User: How can an antibody grip a site that mixes exposed aromatic and aliphatic side chains with charges of both signs? The target is a Streptomyces Gfo/Idh/MocA family protein.

Target: MFVHHPQHARVRELVASGAIGELRTLDAEFSIPVLPEQDIRLRPELGGGALWDVGVYPVRAALHLLDGDPQVAGAALVRAPGDQVATGGAALLRTGSGVLARLSFGMRHAYRNAYALCGSEGRITVDRVFTPPADHRRVIRLERGGNHEEFVLDPADQAVATLRAFAHAVRTGHHIDTDGPLRQALLLDAIRRQAS

Starting Fv: VH: EVQLVESGGGLIQPGGSLRLSCSASEFFLGDYYMTWVRQAPGKGLEWVSIIDMFDFKFYADSVKGRFSISRDDSRNTLYLQMNSLRAEDTAVYYCARMDESPSGDYPGTALGIWGQGTMVTVSS VL: QSALTQPPSASGSPGQSVTISCTGTRSDVGYYGFVSWYQQHPGKAPKLIISEVSYRPSGVPARFSGSKSGNRASLTVSGLQTEDEADYYCSSILPGFESLVFGTGTKVTVL

The predicted pose of the binder on its target:
Amino acid sequence: MFVHHPQHARVRELVASGAIGELRTLDAEFSIPVLPEQDIRLRPELGGGALWDVGVYPVRAALHLLDGDPQVAGAALVRAPGDQVATGGAALLRTGSGVLARLSFGMRHAYRNAYALCGSEGRITVDRVFTPPADHRRVIRLERGGNHEEFVLDPADQAVATLRAFAHAVRTGHHIDTDGPLRQALLLDAIRRQAS
Amino acid sequence: EVQLVESGGGLIQPGGSLRLSCSASEFFLGDYYMTWVRQAPGKGLEWVSIIDMFDFKFYADSVKGRFSISRDDSRNTLYLQMNSLRAEDTAVYYCARMDESPSGDYPGTALGIWGQGTMVTVSS
Amino acid sequence: QSALTQPPSASGSPGQSVTISCTGTRSDVGYYGFVSWYQQHPGKAPKLIISEVSYRPSGVPARFSGSKSGNRASLTVSGLQTEDEADYYCSSILPGFESLVFGTGTKVTVL
Repeated sequence: MFVHHPQHARVRELVASGAIGELRTLDAEFSIPVLPEQDIRLRPELGGGALWDVGVYPVRAALHLLDGDPQVAGAALVRAPGDQVATGGAALLRTGSGVLARLSFGMRHAYRNAYALCGSEGRITVDRVFTPPADHRRVIRLERGGNHEEFVLDPADQAVATLRAFAHAVRTGHHIDTDGPLRQALLLDAIRRQAS
Repeated sequence: EVQLVESGGGLIQPGGSLRLSCSASEFFLGDYYMTWVRQAPGKGLEWVSIIDMFDFKFYADSVKGRFSISRDDSRNTLYLQMNSLRAEDTAVYYCARMDESPSGDYPGTALGIWGQGTMVTVSS
Repeated sequence: QSALTQPPSASGSPGQSVTISCTGTRSDVGYYGFVSWYQQHPGKAPKLIISEVSYRPSGVPARFSGSKSGNRASLTVSGLQTEDEADYYCSSILPGFESLVFGTGTKVTVL
């Protein structure tokens, strides 16, 4: 039986296995340029600007990759002159265990779609997180001990034992809950309040 | 070829439960937004649920609290658990993958891959 | 969330042009500008024919085109052919990219 390893599940496996030691920080960014025919920057009643429209993505990454409910330690939103909503921002989050997350987002920015996890013994980097590359290859980069490793998660390259992946997922108590939208909404609102 | 195949439809009484499956070929479900869309006989398309690559799940108001979307990455299979079924849930149920944005500058915005559908009939 | 409004039917003779409207609000069609169109023949699954307002996926005939102005999107079928007889649905992404809304559907008849 073919064993499936989605990109973000593989990242969680690497962290849980200690591949980067103890997790210390998360950096996550989702930034896009001004889109043709888009007028979201002028309509606070419709979507609330960059925090609600593009900030959701680094927030979801943080909620998926970190334990517990991170708390907002700082935030800032930026509004361009003439806009009724913020078009960019950043937030600093902290977990109960002291892991810091640095989130940035914008919709008047050069394209960036990535996160990085830094641990006591290594670093994992993932680019093109929410918009797959044109060649459909998913790449995870691991740096540790002065070495660099790449994991290409192309279905054609997968030859993986089913029992190992299944046993790991069961043992780690893989977080899948129906409260995700509520957790996201509460965290986004906390970021907005802190930035005020 | 990239393909989605639904199964698990059938006849069920009101108040009953049913679980639909959607198997994917030649791509990893966990890397995409995956959706359920339904179509009652003679009616239009209605969005039901979506799950993203971080396991965030969203539901149409008409099914909240009764339906649950999930994904089994080891089997590359999407599920829709339907509880407390009602006559108005009678429909063909499609699973669909959100297509990649042609520009690459935004998450997917359209449903590019659809299964054949599986029929659910809720009747006494 | 209310469905997007489409005319229930449209018709034309072979070779003519048919335009189908899809009317939404500032919170869906008018917000992101991302509108898609699906063709559905009887007994078949829907097929994506237009995404992101006007992008035509590979394999979709060039006679299909899309446009948008404000809260209204349009699908035009130029040079109508008998195989274009089908139901057509628009859709839009809602704010937050957490849900979709479909149009009410338009049955196109080739006379």

Model: It must cover the greasy patches while giving nearby charges a partner or access to water. Every structure and binding effect here comes from computation, not experiment. Numbering is sequential along each chain; residues marked VH or VL are the binder's, and the others are the target's.

User: Is binding diminished in the VH G30->L/VL S27->D mutant?

Model: Yes, predicted binding falls sharply. VH G30 in CDR-H1 only grazes P6, and VL S27 in CDR-L1 only grazes L46. The mutant has no reliable pose, so contacts cannot explain the loss.

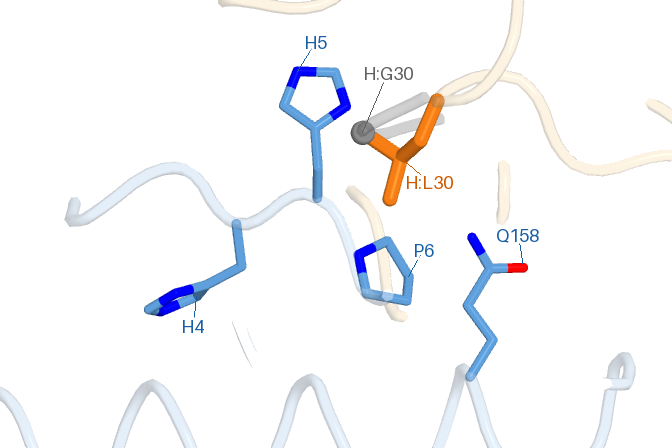
VH G30->L near H4, H5, P6 and Q158, with the old side chain gray, the new one orange and the target blue. Only one of the repeated predictions is pictured each time, with dashes for its possible hydrogen bonds; the description keeps to bonds found in a majority of the models.

User: Does VH F28->I hold the target more tightly?

Model: Seemingly yes, in the model, and it becomes the running best. In CDR-H1, the phenylalanine lies against H4, L153, D154, P155 and Q158. Isoleucine keeps H4 and Q158 and reaches P6, so a compact branched chain may fit better beside the target's N-terminal stretch.

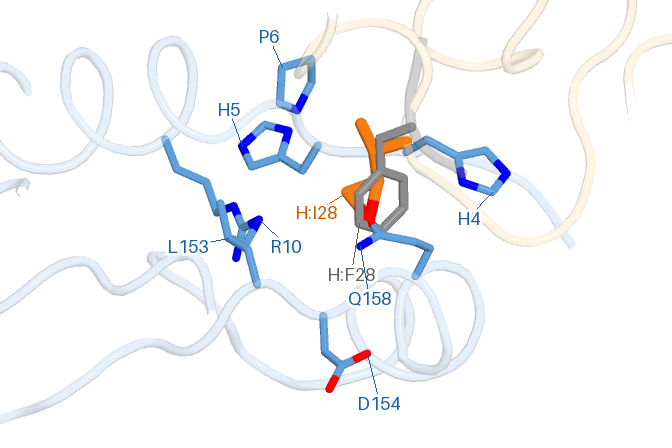
VH F28->I among H4, H5, P6, L153, D154 and Q158.

User: Does VH M53->N improve affinity?

Model: No, predicted affinity is steady, and the running best stands. This CDR-H2 methionine rests on H8 and F130. Asparagine keeps H8 and trades F130 for a hydrogen bond to the V129 backbone, apparently an even exchange.

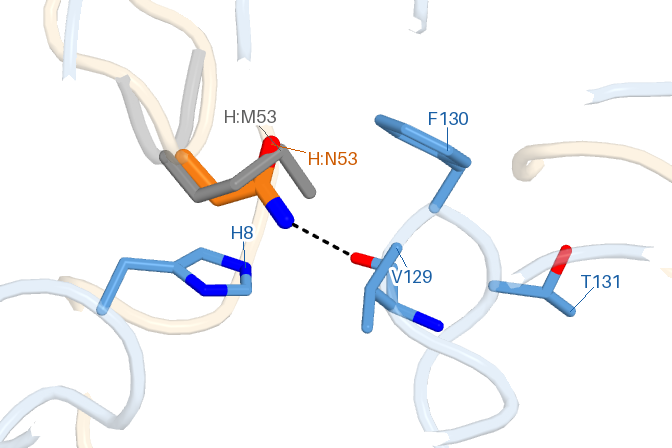
VH M53->N beside H8, V129, F130 and T131.

User: Does VH Y32->A/VH D52->Y weaken or strengthen the grip?

Model: It weakens the predicted grip greatly, leaving no dependable pose. VH Y32 in CDR-H1 hydrogen-bonds to R138, and VH D52 in CDR-H2 forms a salt bridge with R60. Alanine cannot make that bond and tyrosine lacks the charge; either loss could matter.

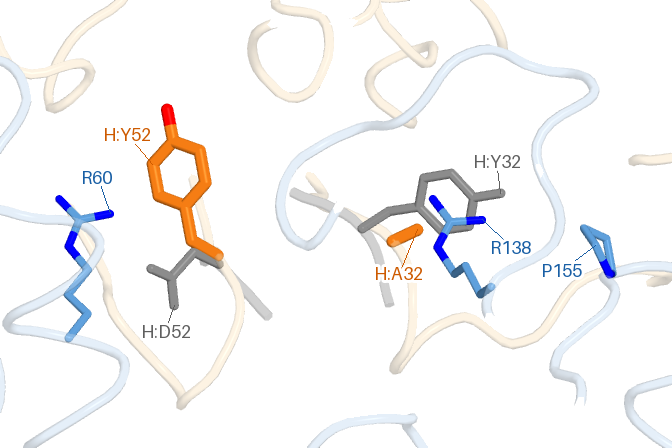
VH Y32->A/VH D52->Y laid onto the earlier pose, with R60, R138 and P155.

User: Does VL P95->F diminish binding?

Model: No, computed binding is about the same, so the running best stays. The CDR-L3 proline touches D53, and phenylalanine adds I32. Meanwhile VH F56 loses P181, perhaps cancelling any gain.

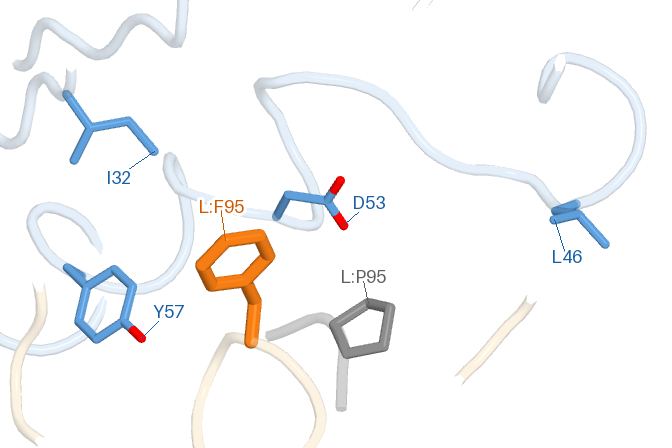
VL P95->F with I32, L46, D53 and Y57.

User: Is the hold tighter with VH G30->L/VH F54->L?

Model: Seemingly not; the modelled hold loosens greatly. VH L30 now contacts H5 and P6. In CDR-H2, VH L54 keeps the ring's contacts with H8, R60, H64 and F130 but loses A61. The pose shifts, breaking hydrogen bonds from VH D31 to Q7 and VH Y32 to R138. Both mutants bearing VH L30 fare badly, which casts suspicion on it without isolating it.

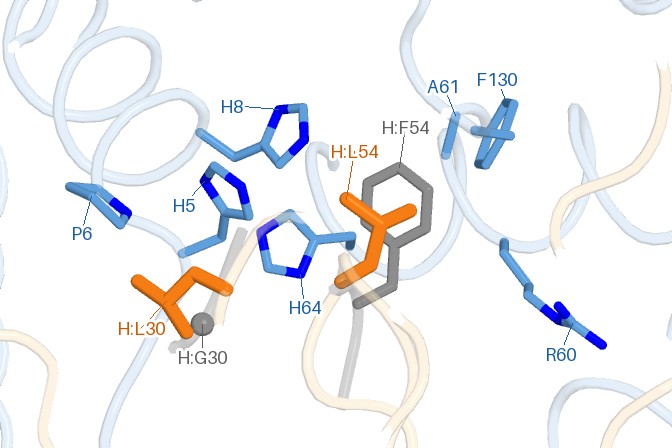
VH G30->L/VH F54->L with H5, P6, H8, R60, A61, H64 and F130.

User: Does affinity improve with VH D105->Y/VL Y32->G?

Model: Yes, predicted affinity improves, making this the running best. The CDR-H3 aspartate barely reaches the target, whereas tyrosine settles against I32, P33, L35 and Y111, a largely nonpolar patch suited to a ring. VL Y32 in CDR-L1 makes only glancing contacts, and glycine merely brushes E37. The pose shifts, and VH Y32 loses its bond to R138. The new packing plausibly helps, but so might removing the VL ring.

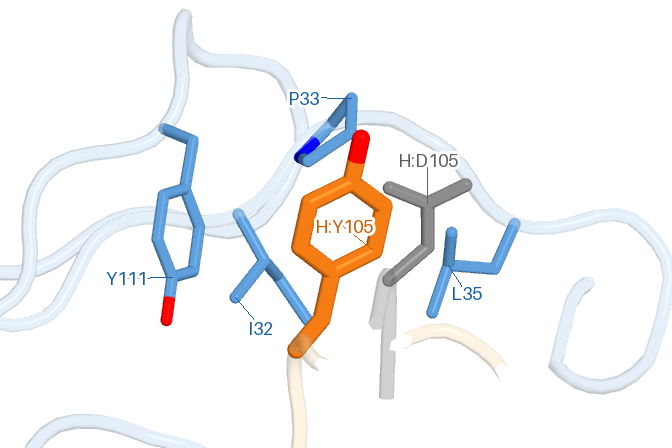
VH D105->Y with I32, P33, L35 and Y111, the old binder laid onto the new pose.

User: Is the grip weaker or stronger with VH F54->D/VL E98->D?

Model: Far weaker in the prediction, with no trustworthy pose. VH F54 nestles among H8, R60, A61, H64 and F130, where a carboxylate would probably be costly to bury. VL E98 in CDR-L3 pairs with R60 and hydrogen-bonds to Q184, and the shorter aspartate may not reach them.

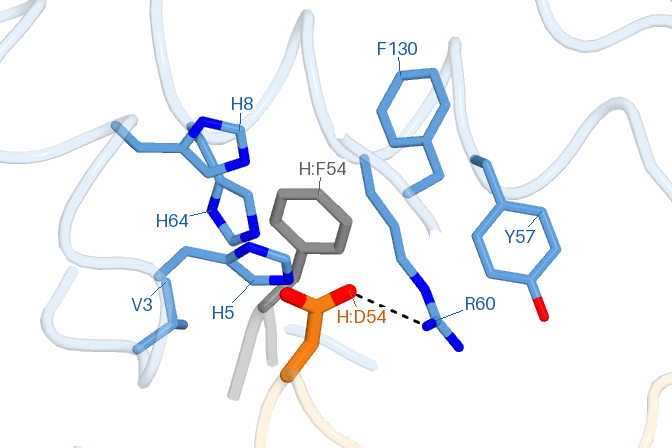
VH F54->D near H8, Y57, R60, H64 and F130.

User: Is binding reduced by VH F56->W/VH M98->V?

Model: Yes, computed binding is greatly reduced. In CDR-H2, tryptophan keeps R60, L63 and G180 and adds P181 and Q184. Position 98 in CDR-H3 just skims P132 either way. However, VH F54 loses R60 and VH Y106 loses L35. The larger ring may displace its neighbours, or valine may support the loop poorly.

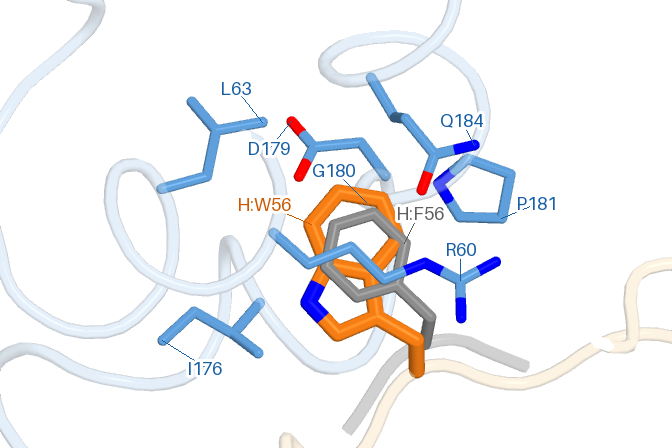
VH F56->W among R60, L63, G180, P181 and Q184.

User: Does VH D31->F/VL G96->E hold on more tightly?

Model: Seemingly not; its predicted grip loosens. In CDR-H1, phenylalanine lies against Q7, P133, R138 and L153, but forfeits the aspartate's salt bridge with R138 and hydrogen bond to the Q7 backbone. In CDR-L3, glutamate reaches W52 and V56 and keeps the glycine's backbone bond to R60, but loses the one to Y57. The added packing may not repay these polar losses.

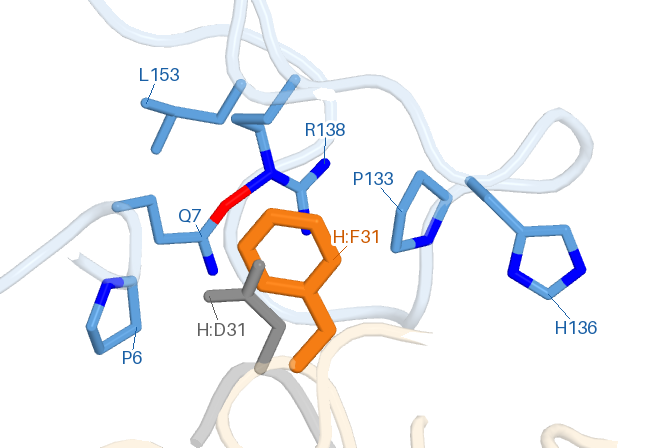
VH D31->F with P6, Q7, P133, H136, R138 and L153.

User: Does VH M53->I/VH M98->F raise affinity?

Model: Yes, modelled affinity rises, and this becomes the running best. VH I53 keeps H8 and F130, while VH F98 still only skims P132. The gains lie elsewhere: VH Y33 hydrogen-bonds to the F130 backbone, and VH Y106 meets F30 and bonds to the D53 backbone. Either replacement might help by settling the loops.

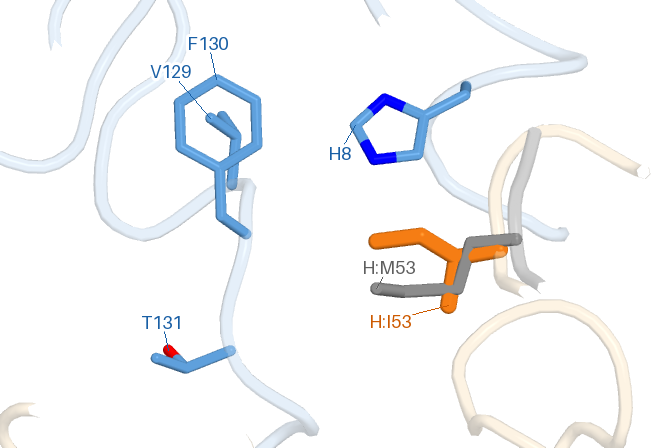
VH M53->I beside H8, V129, F130 and T131.

User: Does VH I28->L/VL Y31->N weaken or strengthen the grip?

Model: It weakens the computed grip. VH position 28 moves from H5 and P6 to H4 and Q158. VL Y31 in CDR-L1 rests on G48 and D53, hydrogen-bonding to D53 and the G49 backbone; asparagine, probably too short, only brushes L46. The contacts just gained by VH Y33 and VH Y106 also disappear.

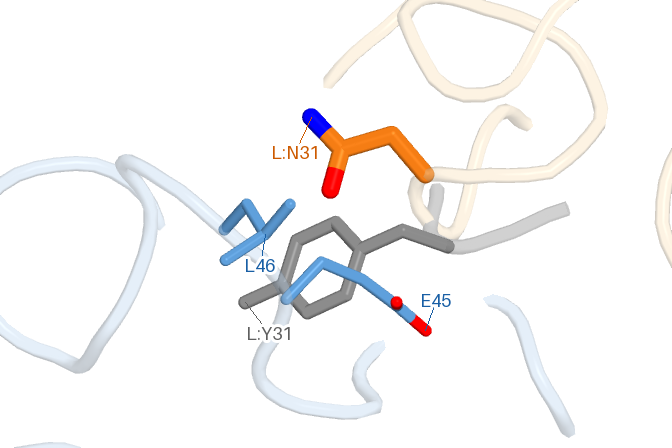
VL Y31->N near E45 and L46, the old binder laid onto the new pose.

User: Does VH K57->R diminish binding?

Model: No, predicted binding is essentially unchanged, and the running best stays. This CDR-H2 lysine grazes I176 and P181, and arginine adds only a faint touch on T178. Keeping the same charge at the rim seems to matter little.

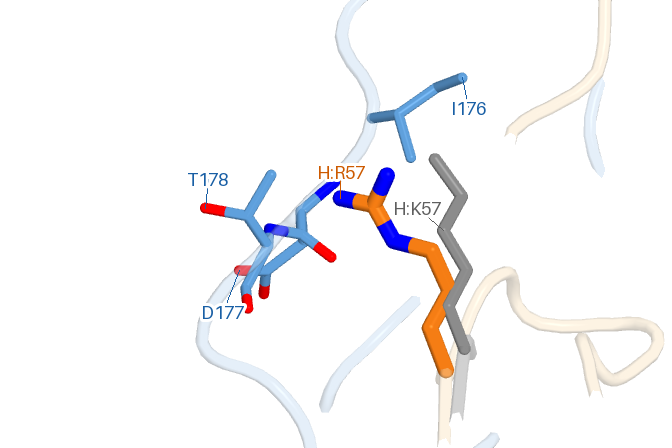
VH K57->R near I176, D177 and T178.

User: Does VL V53->F/VL F97->S hold more tightly?

Model: Seemingly not; the modelled hold loosens. In CDR-L2, valine sits against E37, which phenylalanine hardly reaches. In CDR-L3, VL F97 lies on Y57, while serine makes no lasting contact. VH Y33 and VH Y106 again lose their gained contacts. Losing the aromatic pairing is a plausible cause, though not an isolated one.

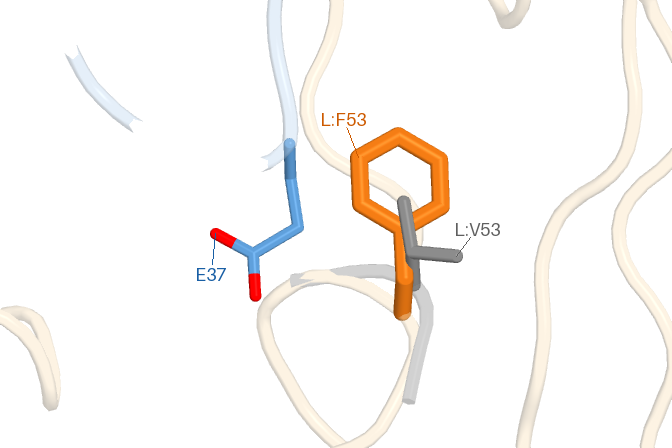
VL V53->F beside E37.

User: Which design is best overall, and what does this target want?

Model: The best carries VH F28->I/VH M53->I/VH M98->F/VH D105->Y/VL Y32->G and is predicted to bind far better than the start.

Its sequence: VH: EVQLVESGGGLIQPGGSLRLSCSASEFILGDYYMTWVRQAPGKGLEWVSIIDIFDFKFYADSVKGRFSISRDDSRNTLYLQMNSLRAEDTAVYYCARFDESPSGYYPGTALGIWGQGTMVTVSS VL: QSALTQPPSASGSPGQSVTISCTGTRSDVGYGGFVSWYQQHPGKAPKLIISEVSYRPSGVPARFSGSKSGNRASLTVSGLQTEDEADYYCSSILPGFESLVFGTGTKVTVL

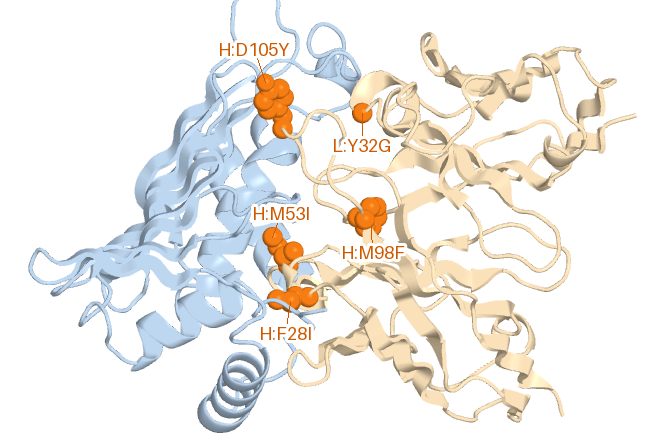
The whole final complex, target pale blue and binder pale orange, with side chains changed from the start as orange spheres.

The predictions favor aromatic cover: VH F54, F56 and F58 around R60, VH Y105 and Y106 on the patch from F30 to L35, and VL F97 on Y57. They also favor polar anchors: the acids VH D52 and VL E98 for R60, VH D31 for the Q7 backbone, and VL Y31 for D53. Isoleucine suits VH 28, the only gain traced to a single replacement, while VH 53, VH 57 and VL 95 tolerate some change.

With the caveat that every loss comes from paired replacements, the predictions argue against removing those anchors, shrinking VH F54 or VL F97, and adding bulk at VH 30 or VH 56.